# Substitutions in an antibody Fv against a Paenibacillus protein

The target was a pyridoxamine 5'-phosphate oxidase family protein from Paenibacillus.

Target sequence: MDYVQGFKEIMEVSGHLALATSADNKPNVRVMSHFYDADQGIVYVSTFKQSPKTAEFAANDKIAFTTLPEAATGRLVRVTDATVKKSEHSVYDLEAGFTKNNPSFAFTLKEAGPMFEVYEFHFNEAIVTMGHMQMETITL

Starting Fv, numbered sequentially along each chain: VH: EVQLVQSGAEVKKPGSSVKVSCKASGYTFTDHYMHWVRQAPGQGLEWIGEIDPAWDDTKYNQKFKDRATLTVDKSTSTAYMELSSLRSEDTAVYYCARIEHKEYVLVFGVWGQGTLVTVSS VL: DIQMTQSPSSVSASVGDRVTITCKASQSISNFLAWYQQKPGKSPKLLIYKGNKLDSGVPSRFSDSGSGTDFTLTISSLQPEDFATYFCQQLRSSPYTFGGGTKVEIK

Predicted starting complex, target first:
């Protein structure tokens, strides 16, 4: 079982993740569109400027996330120790990445592009689930 | 009510620096970007840059990036714009403006009263 | 950078006249355009956003048309309080550039 290869395969096709945040000892969670930049090892997300989650990021930069389970296999990637930072990239700089697995983003960008800002998730470890009782932590 | 109150007029010599303040009240300071715009006498408006107070994240008009510095003091809810190596063409009224969201667009909806900076020998 | 070309630079008009001001963007800005009114010694005041939405309290004699690169502000029947300078601004991407302004003067 090659969990590193599994990580790469899952992250290549994943379009959505569930993101956990915490501020003032209060957790929050939501599903977000994302893409993974395999060359840099960074997960990118976009969100509206001045939304509640951007204040949560600024108050506590420790986050966790999971990709959604693949429909046929149940494979997923979970990251429990990640740091969020505000990206210097505009959403326009990363349009190709955001549309790769979420083609409708092109329309969203056209309708509301100036409202978006980009965040980066940085992490060194991931928990990869390849099937029932097939789970391993990898170092990246 | 939302207010942006700027520091008073300044007279500067060429080659010096100026630091203009913009004190915000009536809202949570870190929830909104602050922008800076200037207007030379009898001229149009020119965007200088923006700062996200929550992250201290800045973007500058390329024209100003080597001379302008945008900062905030969260404890006093005050934004600052510093412009260095002043020239006579930097004589202008400098405005701070707060971004507002209106129907999924950003607009400069709240402006400071302006600060005249005069650069002369 | 997106350049905003505004014309005319000034117009002399009488109360009741129809006044038309144009802005042209150097590339498409979709509908991410705002119009401001500025009276002497005052800060700019938002009139129109998103290419056609009137800000609260702005009279219906002000309107905007266009999208993409070409935009037109119209004052259908000029009033004494409308003598001012008008600016467009693109809000598509930074730097958020302004048109050069149009001074509307009494004839």
């Amino acid at each position: 079982m090659d969990y590193v290869q599994g990580f790469k395969e899952i992250m290549e096709v994943s379009g959505h993740l569930a993101l956990a945040t915490s501020a003032d000892n209060k957790p929050n969670v939501r599903v977000m569109s994302h893409f993974y930049d395999a060359d840099q090892g960074i997960v990118y997300v976009s969100t509206f400027k001045q939304s509640p989650k951007t204040a949560e990021f600024a108050a506590n930069d420790k986050i966790a996330f999971t990709t959604l389970p693949e429909a046929a296999t149940g494979r997923l990637v979970r990251v429990t120790d990640a740091t969020v930072k505000k990206s210097e990239h505009s959403v326009y700089d990363l349009e190709a990445g955001f549309t790769k697995n979420n083609p409708s983003f092109a329309f969203t960008l056209k309708e509301a592009g100036p409202m978006f800002e980009v965040y980066e998730f940085h992490f060194n470890e991931a928990i990869v689930t390849m099937g029932h009782m097939q789970m391993e932590t990898i170092t990246l | 009510e939302v207010q942006l109150v700027q520091s008073g007029a300044e007279v500067k010599k060429p080659g010096s620096s100026v630091k203009v303040s913009c004190k915000a009240s009536g809202y949570t300071f870190t929830d909104h970007y602050m922008h800076w715009v200037r207007q030379a006498p009898g001229q149009g408006l020119e965007w200088i840059g923006e700062i996200d107070p929550a992250w201290d994240d800045t973007k500058y008009n390329q024209k100003f990036k080597d001379r302008a510095t945008l900062t905030v003091d969260k404890s006093t809810s005050t934004a600052y714009m510093e412009l260095s190596s002043l020239r006579s063409e930097d004589t202008a009224v400098y405005y701070c403006a707060r971004i507002e969201h209106k129907e999924y667009v950003l607009v400069f909806g709240v402006w400071g009263q302006g600060t005249l900076v005069t650069v002369s020998s | 950078d997106i350049q905003m070309t505004q014309s005319p630079s000034s117009v002399s008009a009488s109360v009741g006249d129809r006044v038309t001001i144009t802005c042209k963007a150097s590339q498409s800005i979709s509908n991410f355009l705002a119009w401001y009114q500025q009276k002497p010694g005052k800060s700019p005041k938002l009139l129109i956003y998103k290419g056609n939405k009137l800000d609260s309290g702005v009279p219906s004699r002000f309107s905007d048309s266009g999208s993409g690169t070409d935009f037109t502000l119209t004052i259908s029947s000029l009033q004494p309080e409308d003598f001012a300078t008008y600016f467009c601004q693109q809000l598509r991407s930074s730097p958020y550039t302004f048109g050069g302004g149009t001074k509307v003067e009494i004839k």

All structures, and all gains, losses and neutral effects, were computational estimates rather than measurements.

## Heavy-chain residues at the target's Lys49–Gln50 loop

For the heavy His101Glu variant, predicted binding was about the same as for the starting design, which remained the baseline. In CDR-H3, the histidine had hydrogen-bonded to the backbone of target Lys49 and rested against target Lys49, Gln50 and Met115. Glutamate kept only the methionine contact, suggesting that the others were dispensable.

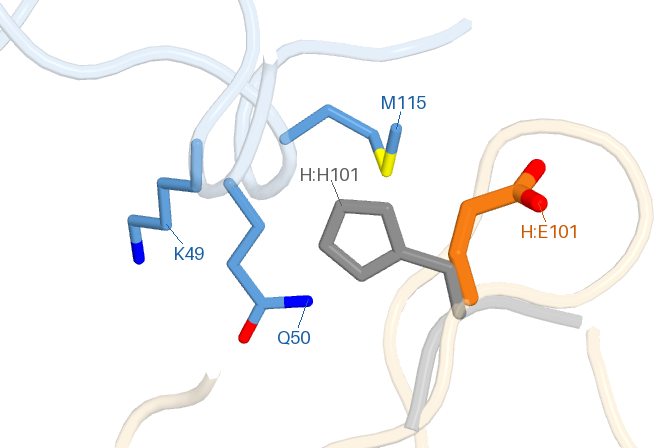
Heavy His101Glu, with the old side chain in gray, the new one in orange, and target Lys49, Gln50 and Met115 in blue. Only one of the repeated predictions is pictured each time, with dashes for its possible hydrogen bonds; the text follows the consensus of the predictions, so the two can differ.

Upon heavy His101Ile, the complex was predicted to form about as readily, and the baseline stood. Isoleucine lay against target Gln50 and Met115, but its side chain could offer no hydrogen bond. The position thus appeared to accept both charged and nonpolar residues.

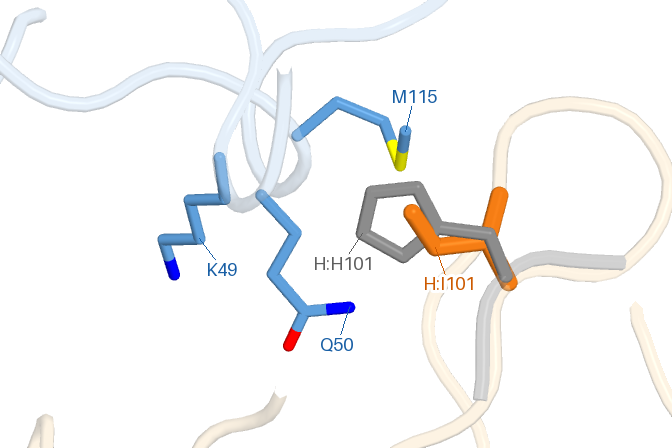
Heavy His101Ile beside target Lys49, Gln50 and Met115.

Judged against the baseline, heavy Asp31Gly conferred improved predicted binding and was carried forward. This CDR-H1 residue gave up a backbone hydrogen bond with target Gln50, which glycine only grazed. Elsewhere, light Arg92 gained a hydrogen bond to target Tyr92, while heavy His101 lost its packing against target Lys49. The local contacts did not explain the gain; added flexibility or the removal of a charge may have let the Fv settle differently.

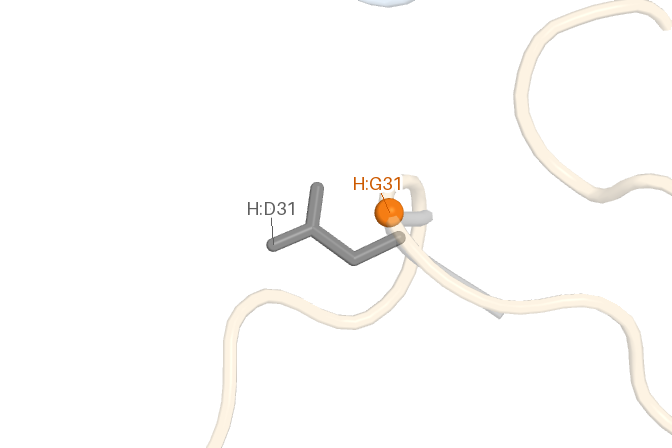
Heavy Asp31Gly, with no target residue near enough to be drawn.

## CDR-L3 and the heavy-chain loops

Light Arg92Tyr destabilized the modelled complex and was set aside. In CDR-L3, arginine had both packed against and hydrogen-bonded to target Tyr92. The new ring only skimmed that residue and target Pro114, perhaps lacking arginine's flexible reach.

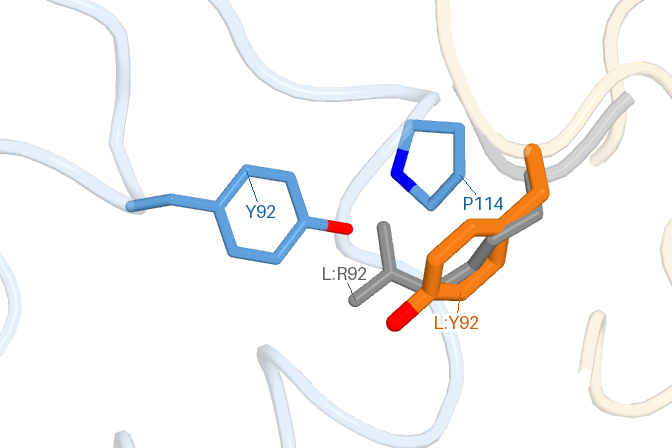
Light Arg92Tyr near target Tyr92 and Pro114.

For the heavy Ala54Trp variant, predicted binding was far worse, and alanine was retained. This small CDR-H2 residue had sat at the edge of contact with Ala58, in a target helix. The variant could not be placed reliably on the target, so crowding by the bulky indole was only a plausible explanation.

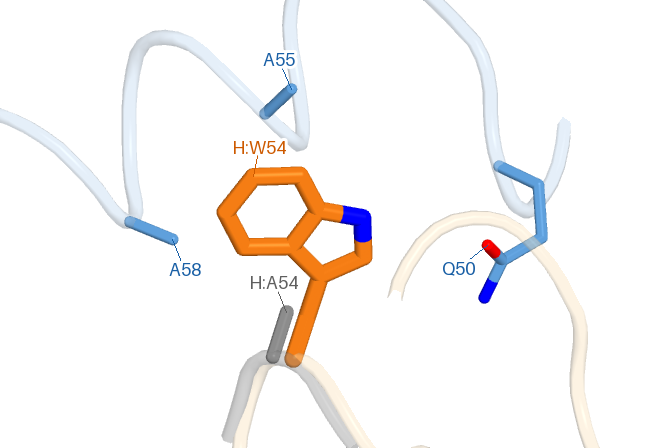
Heavy Ala54Trp with target Gln50, Ala55 and Ala58.

Upon heavy Asp52Tyr, the complex was expected to form about as readily, and the baseline did not change. The CDR-H2 aspartate had made a salt bridge with target Lys86 while lying near the like charge of target Glu117. Tyrosine instead packed against target Gln50 and Thr54 and hydrogen-bonded to the latter, whose backbone also gained a bond from heavy Trp55. These contacts, with relief of the repulsion, may have offset the lost salt bridge.

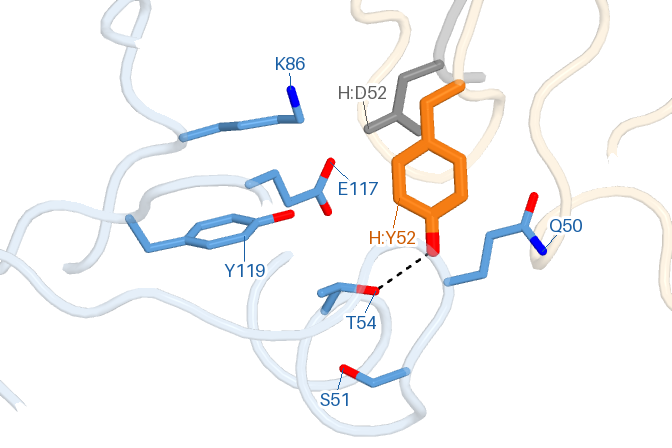
Heavy Asp52Tyr among target Gln50, Thr54, Lys86 and Glu117.

Relative to the baseline, heavy Leu106Asp diminished predicted binding and was dropped. The CDR-H3 leucine had leaned on target Lys49 and Met115, which aspartate scarcely reached. Heavy Tyr33 also lost its packing and backbone hydrogen bond with target Gln50, and heavy His101 its bond to the target Lys49 backbone. A short carboxylate was probably a poor partner for methionine and the aliphatic stem of lysine.

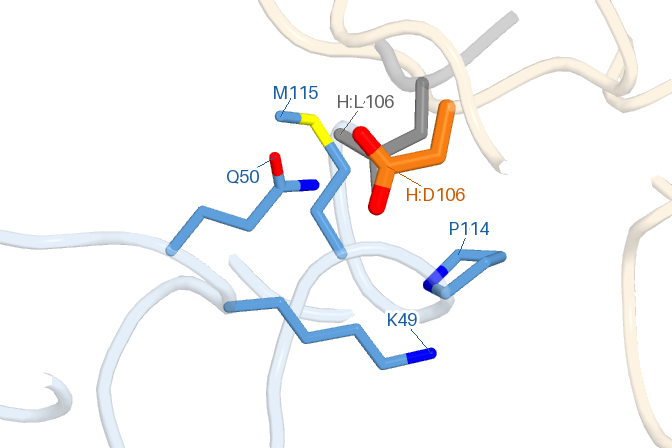
Heavy Leu106Asp with target Lys49, Gln50, Pro114 and Met115.

The computed outcome of heavy Asp52Thr was a greatly destabilized complex, so aspartate stayed. No dependable binding arrangement emerged from which to read contacts. Threonine may have forfeited the salt bridge to target Lys86 while being too short to make the compensating contacts seen with tyrosine.

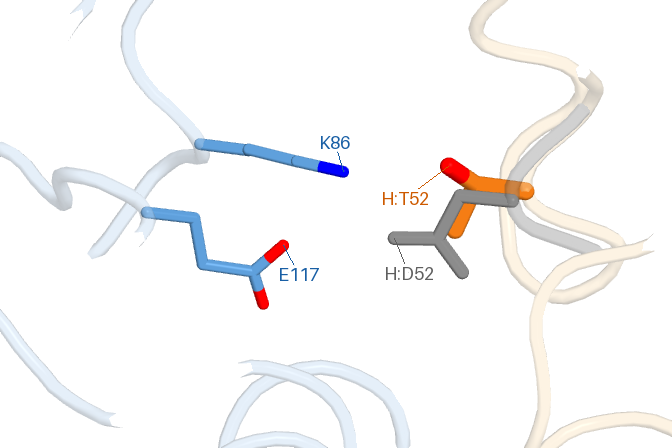
Heavy Asp52Thr laid onto the baseline's pose, with target Lys86 and Glu117.

For the light Arg92Phe variant, the interface was predicted to bind worse, and the baseline held. Phenylalanine lost both interactions with target Tyr92 and only brushed target Pro114. As with tyrosine, an aromatic ring apparently could not replace what arginine supplied in this baseline.

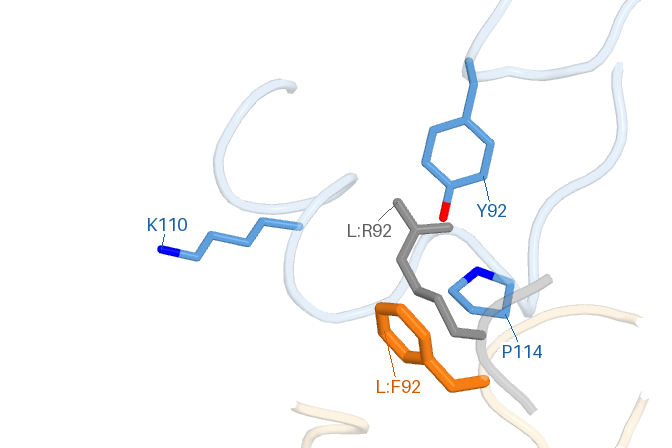
Light Arg92Phe near target Tyr92, Lys110 and Pro114.

Upon heavy Tyr33Asp, the complex was predicted to form less readily, and tyrosine was kept. This CDR-H1 residue had packed against target Lys49 and Gln50, made a backbone hydrogen bond with the latter, and hydrogen-bonded to the target's strand residues Lys86 and Glu117. Aspartate retained only a marginal contact with target Lys49, and light Arg92 lost its hydrogen bond to target Tyr92. The short acid seemed unable to span loop and strands.

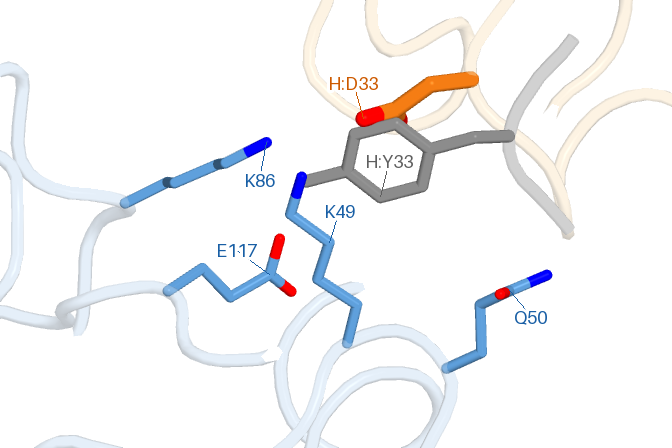
Heavy Tyr33Asp with target Lys49, Gln50, Lys86 and Glu117.

## CDR-H1 and CDR-L1

Judged against the baseline, heavy Gly31Gln + light Ser30Trp conferred diminished predicted binding, and neither was adopted. Glycine and serine had hardly reached target Gln50 and Lys110, respectively; glutamine now met target Ala55, and tryptophan packed against target Lys110. However, heavy His101 lost its bond to the target Lys49 backbone, and light Arg92 lost both interactions with target Tyr92. The new packing may have displaced more useful contacts, though neither substitution could be blamed alone.

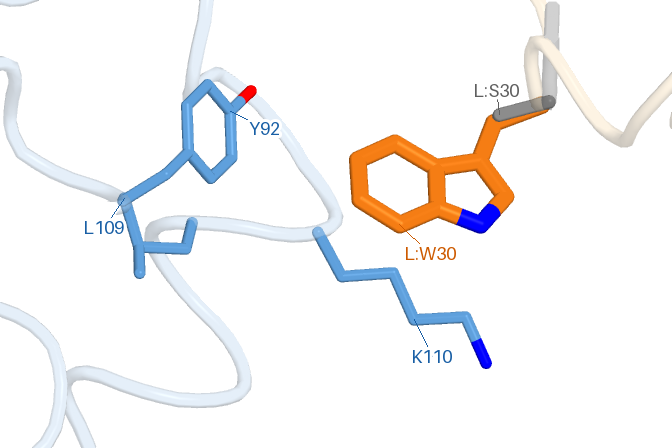
Light Ser30Trp beside target Tyr92, Leu109 and Lys110.

## CDR-H3, CDR-L3 and CDR-H1

Heavy Ile99Leu stabilized the modelled complex and entered the baseline. Isoleucine had only grazed target Gln50, whereas leucine packed against it and made a backbone hydrogen bond with it, although heavy Leu106 lost its packing against target Lys49. Moving the branch point one carbon outward probably gave this CDR-H3 residue a better fit to the target loop.

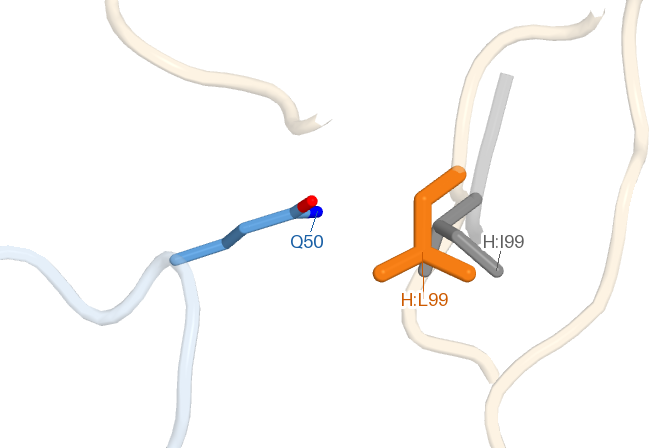
Heavy Ile99Leu beside target Gln50.

For the heavy His101Ser variant, predicted binding was essentially no different, and histidine remained. In the updated baseline, its ring lay against target Phe48 and Met115. Serine made only glancing contacts with target Gln50 and Met115, again suggesting that little depended on this side chain.

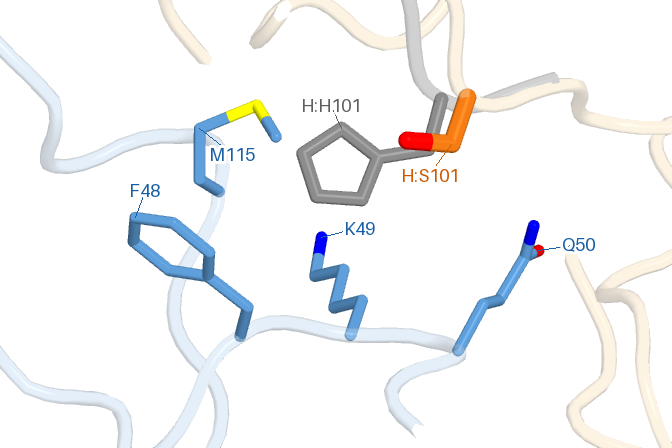
Heavy His101Ser with target Phe48, Lys49, Gln50 and Met115.

Upon light Arg92Tyr + Ser93Lys, the complex was predicted to form more readily, and both substitutions were carried forward. By then light Arg92 rested against target Pro114 instead of target Tyr92, and tyrosine preserved that contact. Neither serine nor lysine at light position 93 touched the target consistently, and heavy Leu99 lost its packing against target Gln50, so the contacts did not explain the gain. Light Arg92Tyr alone had been unfavorable in an earlier baseline; the lysine, the changed background or their combination could have made the difference.

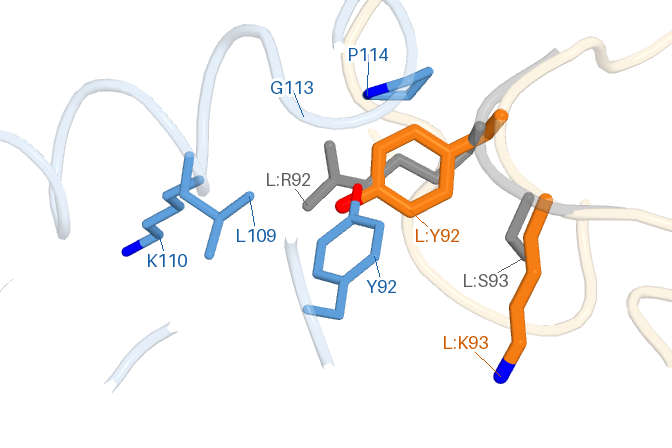
Light Arg92Tyr + Ser93Lys with target Tyr92, Leu109, Lys110, Gly113 and Pro114.

Compared with the baseline, heavy Val105Gly greatly diminished predicted binding and was discarded. Both residues only skimmed target Met115, yet heavy Tyr33 lost its packing against target Lys49 and Gln50 and its backbone hydrogen bond with the latter. The β-branched valine may have held CDR-H3 in a shape that supported those contacts.

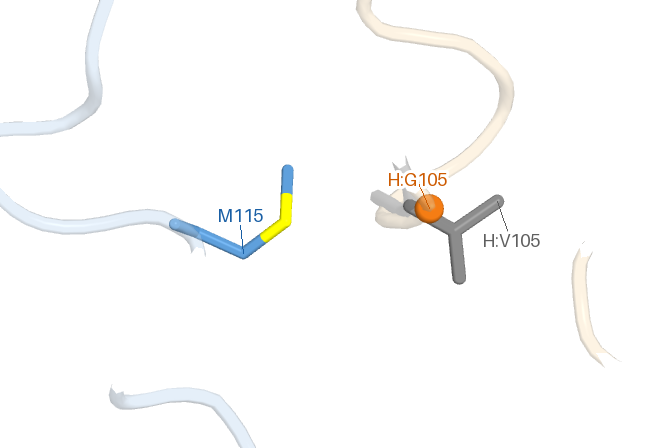
Heavy Val105Gly near target Met115.

The computed outcome of heavy Tyr33Asn was a less stable complex, and tyrosine again stayed. Asparagine kept the backbone hydrogen bond with target Gln50 but lost the ring's packing and the bonds to target Lys86 and Glu117. Since both a neutral amide and an acid fell short, tyrosine's reach and aromatic surface were probably what mattered.

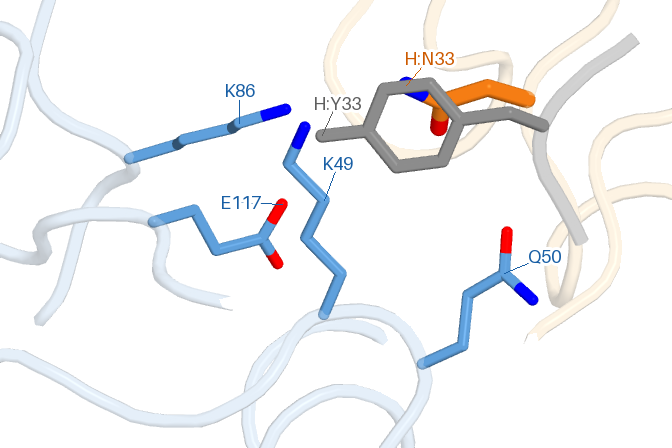
Heavy Tyr33Asn with target Lys49, Gln50, Lys86 and Glu117.

## The whole interface

The best design carried heavy Asp31Gly + heavy Ile99Leu + light Arg92Tyr + light Ser93Lys. It was predicted to bind far better than the starting Fv, with a confidently modelled interface.

Final sequence: VH: EVQLVQSGAEVKKPGSSVKVSCKASGYTFTGHYMHWVRQAPGQGLEWIGEIDPAWDDTKYNQKFKDRATLTVDKSTSTAYMELSSLRSEDTAVYYCARLEHKEYVLVFGVWGQGTLVTVSS VL: DIQMTQSPSSVSASVGDRVTITCKASQSISNFLAWYQQKPGKSPKLLIYKGNKLDSGVPSRFSDSGSGTDFTLTISSLQPEDFATYFCQQLYKSPYTFGGGTKVEIK

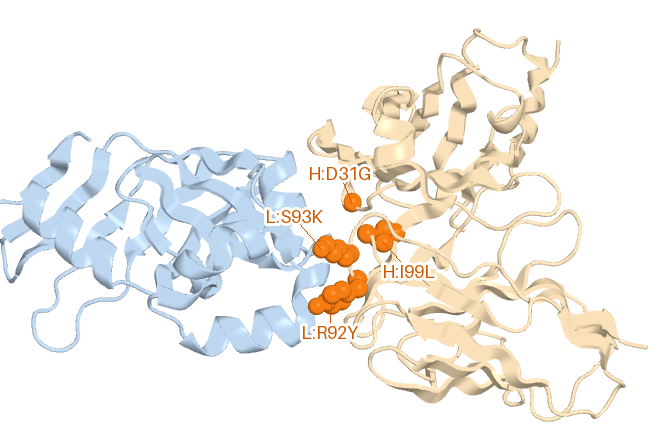
The final complex, with the target in pale blue, the Fv in pale orange and the substituted side chains as orange spheres.

The predictions favored a tyrosine at heavy position 33, linking the target's Lys49–Gln50 loop to its Lys86 and Glu117. Heavy His32 and Leu99 also hydrogen-bonded with target Gln50. Heavy Asp52 and Asp57 paired with target Lys86, while heavy Trp55 lay against target Phe57, Lys85, Lys86 and Tyr119. Heavy Tyr104 met target Phe48, and heavy Leu106, light Phe32 and light Tyr92 presented nonpolar surfaces to the target's Pro114–Met115 patch. Heavy His32, Trp55, Asp57 and Tyr104 and light Phe32 were never varied, so their roles rested on modelled contacts alone.

Around this core, the predictions favored small residues at heavy positions 31 and 54 and valine at 105, and tolerated varied chemistry at 101. Light Tyr92 was favored only alongside light Lys93 and heavy Leu99. On the heavy chain, they disfavored short polar residues at 33, threonine at 52 (where tyrosine was tolerated), tryptophan at 54, glycine at 105 and aspartate at 106.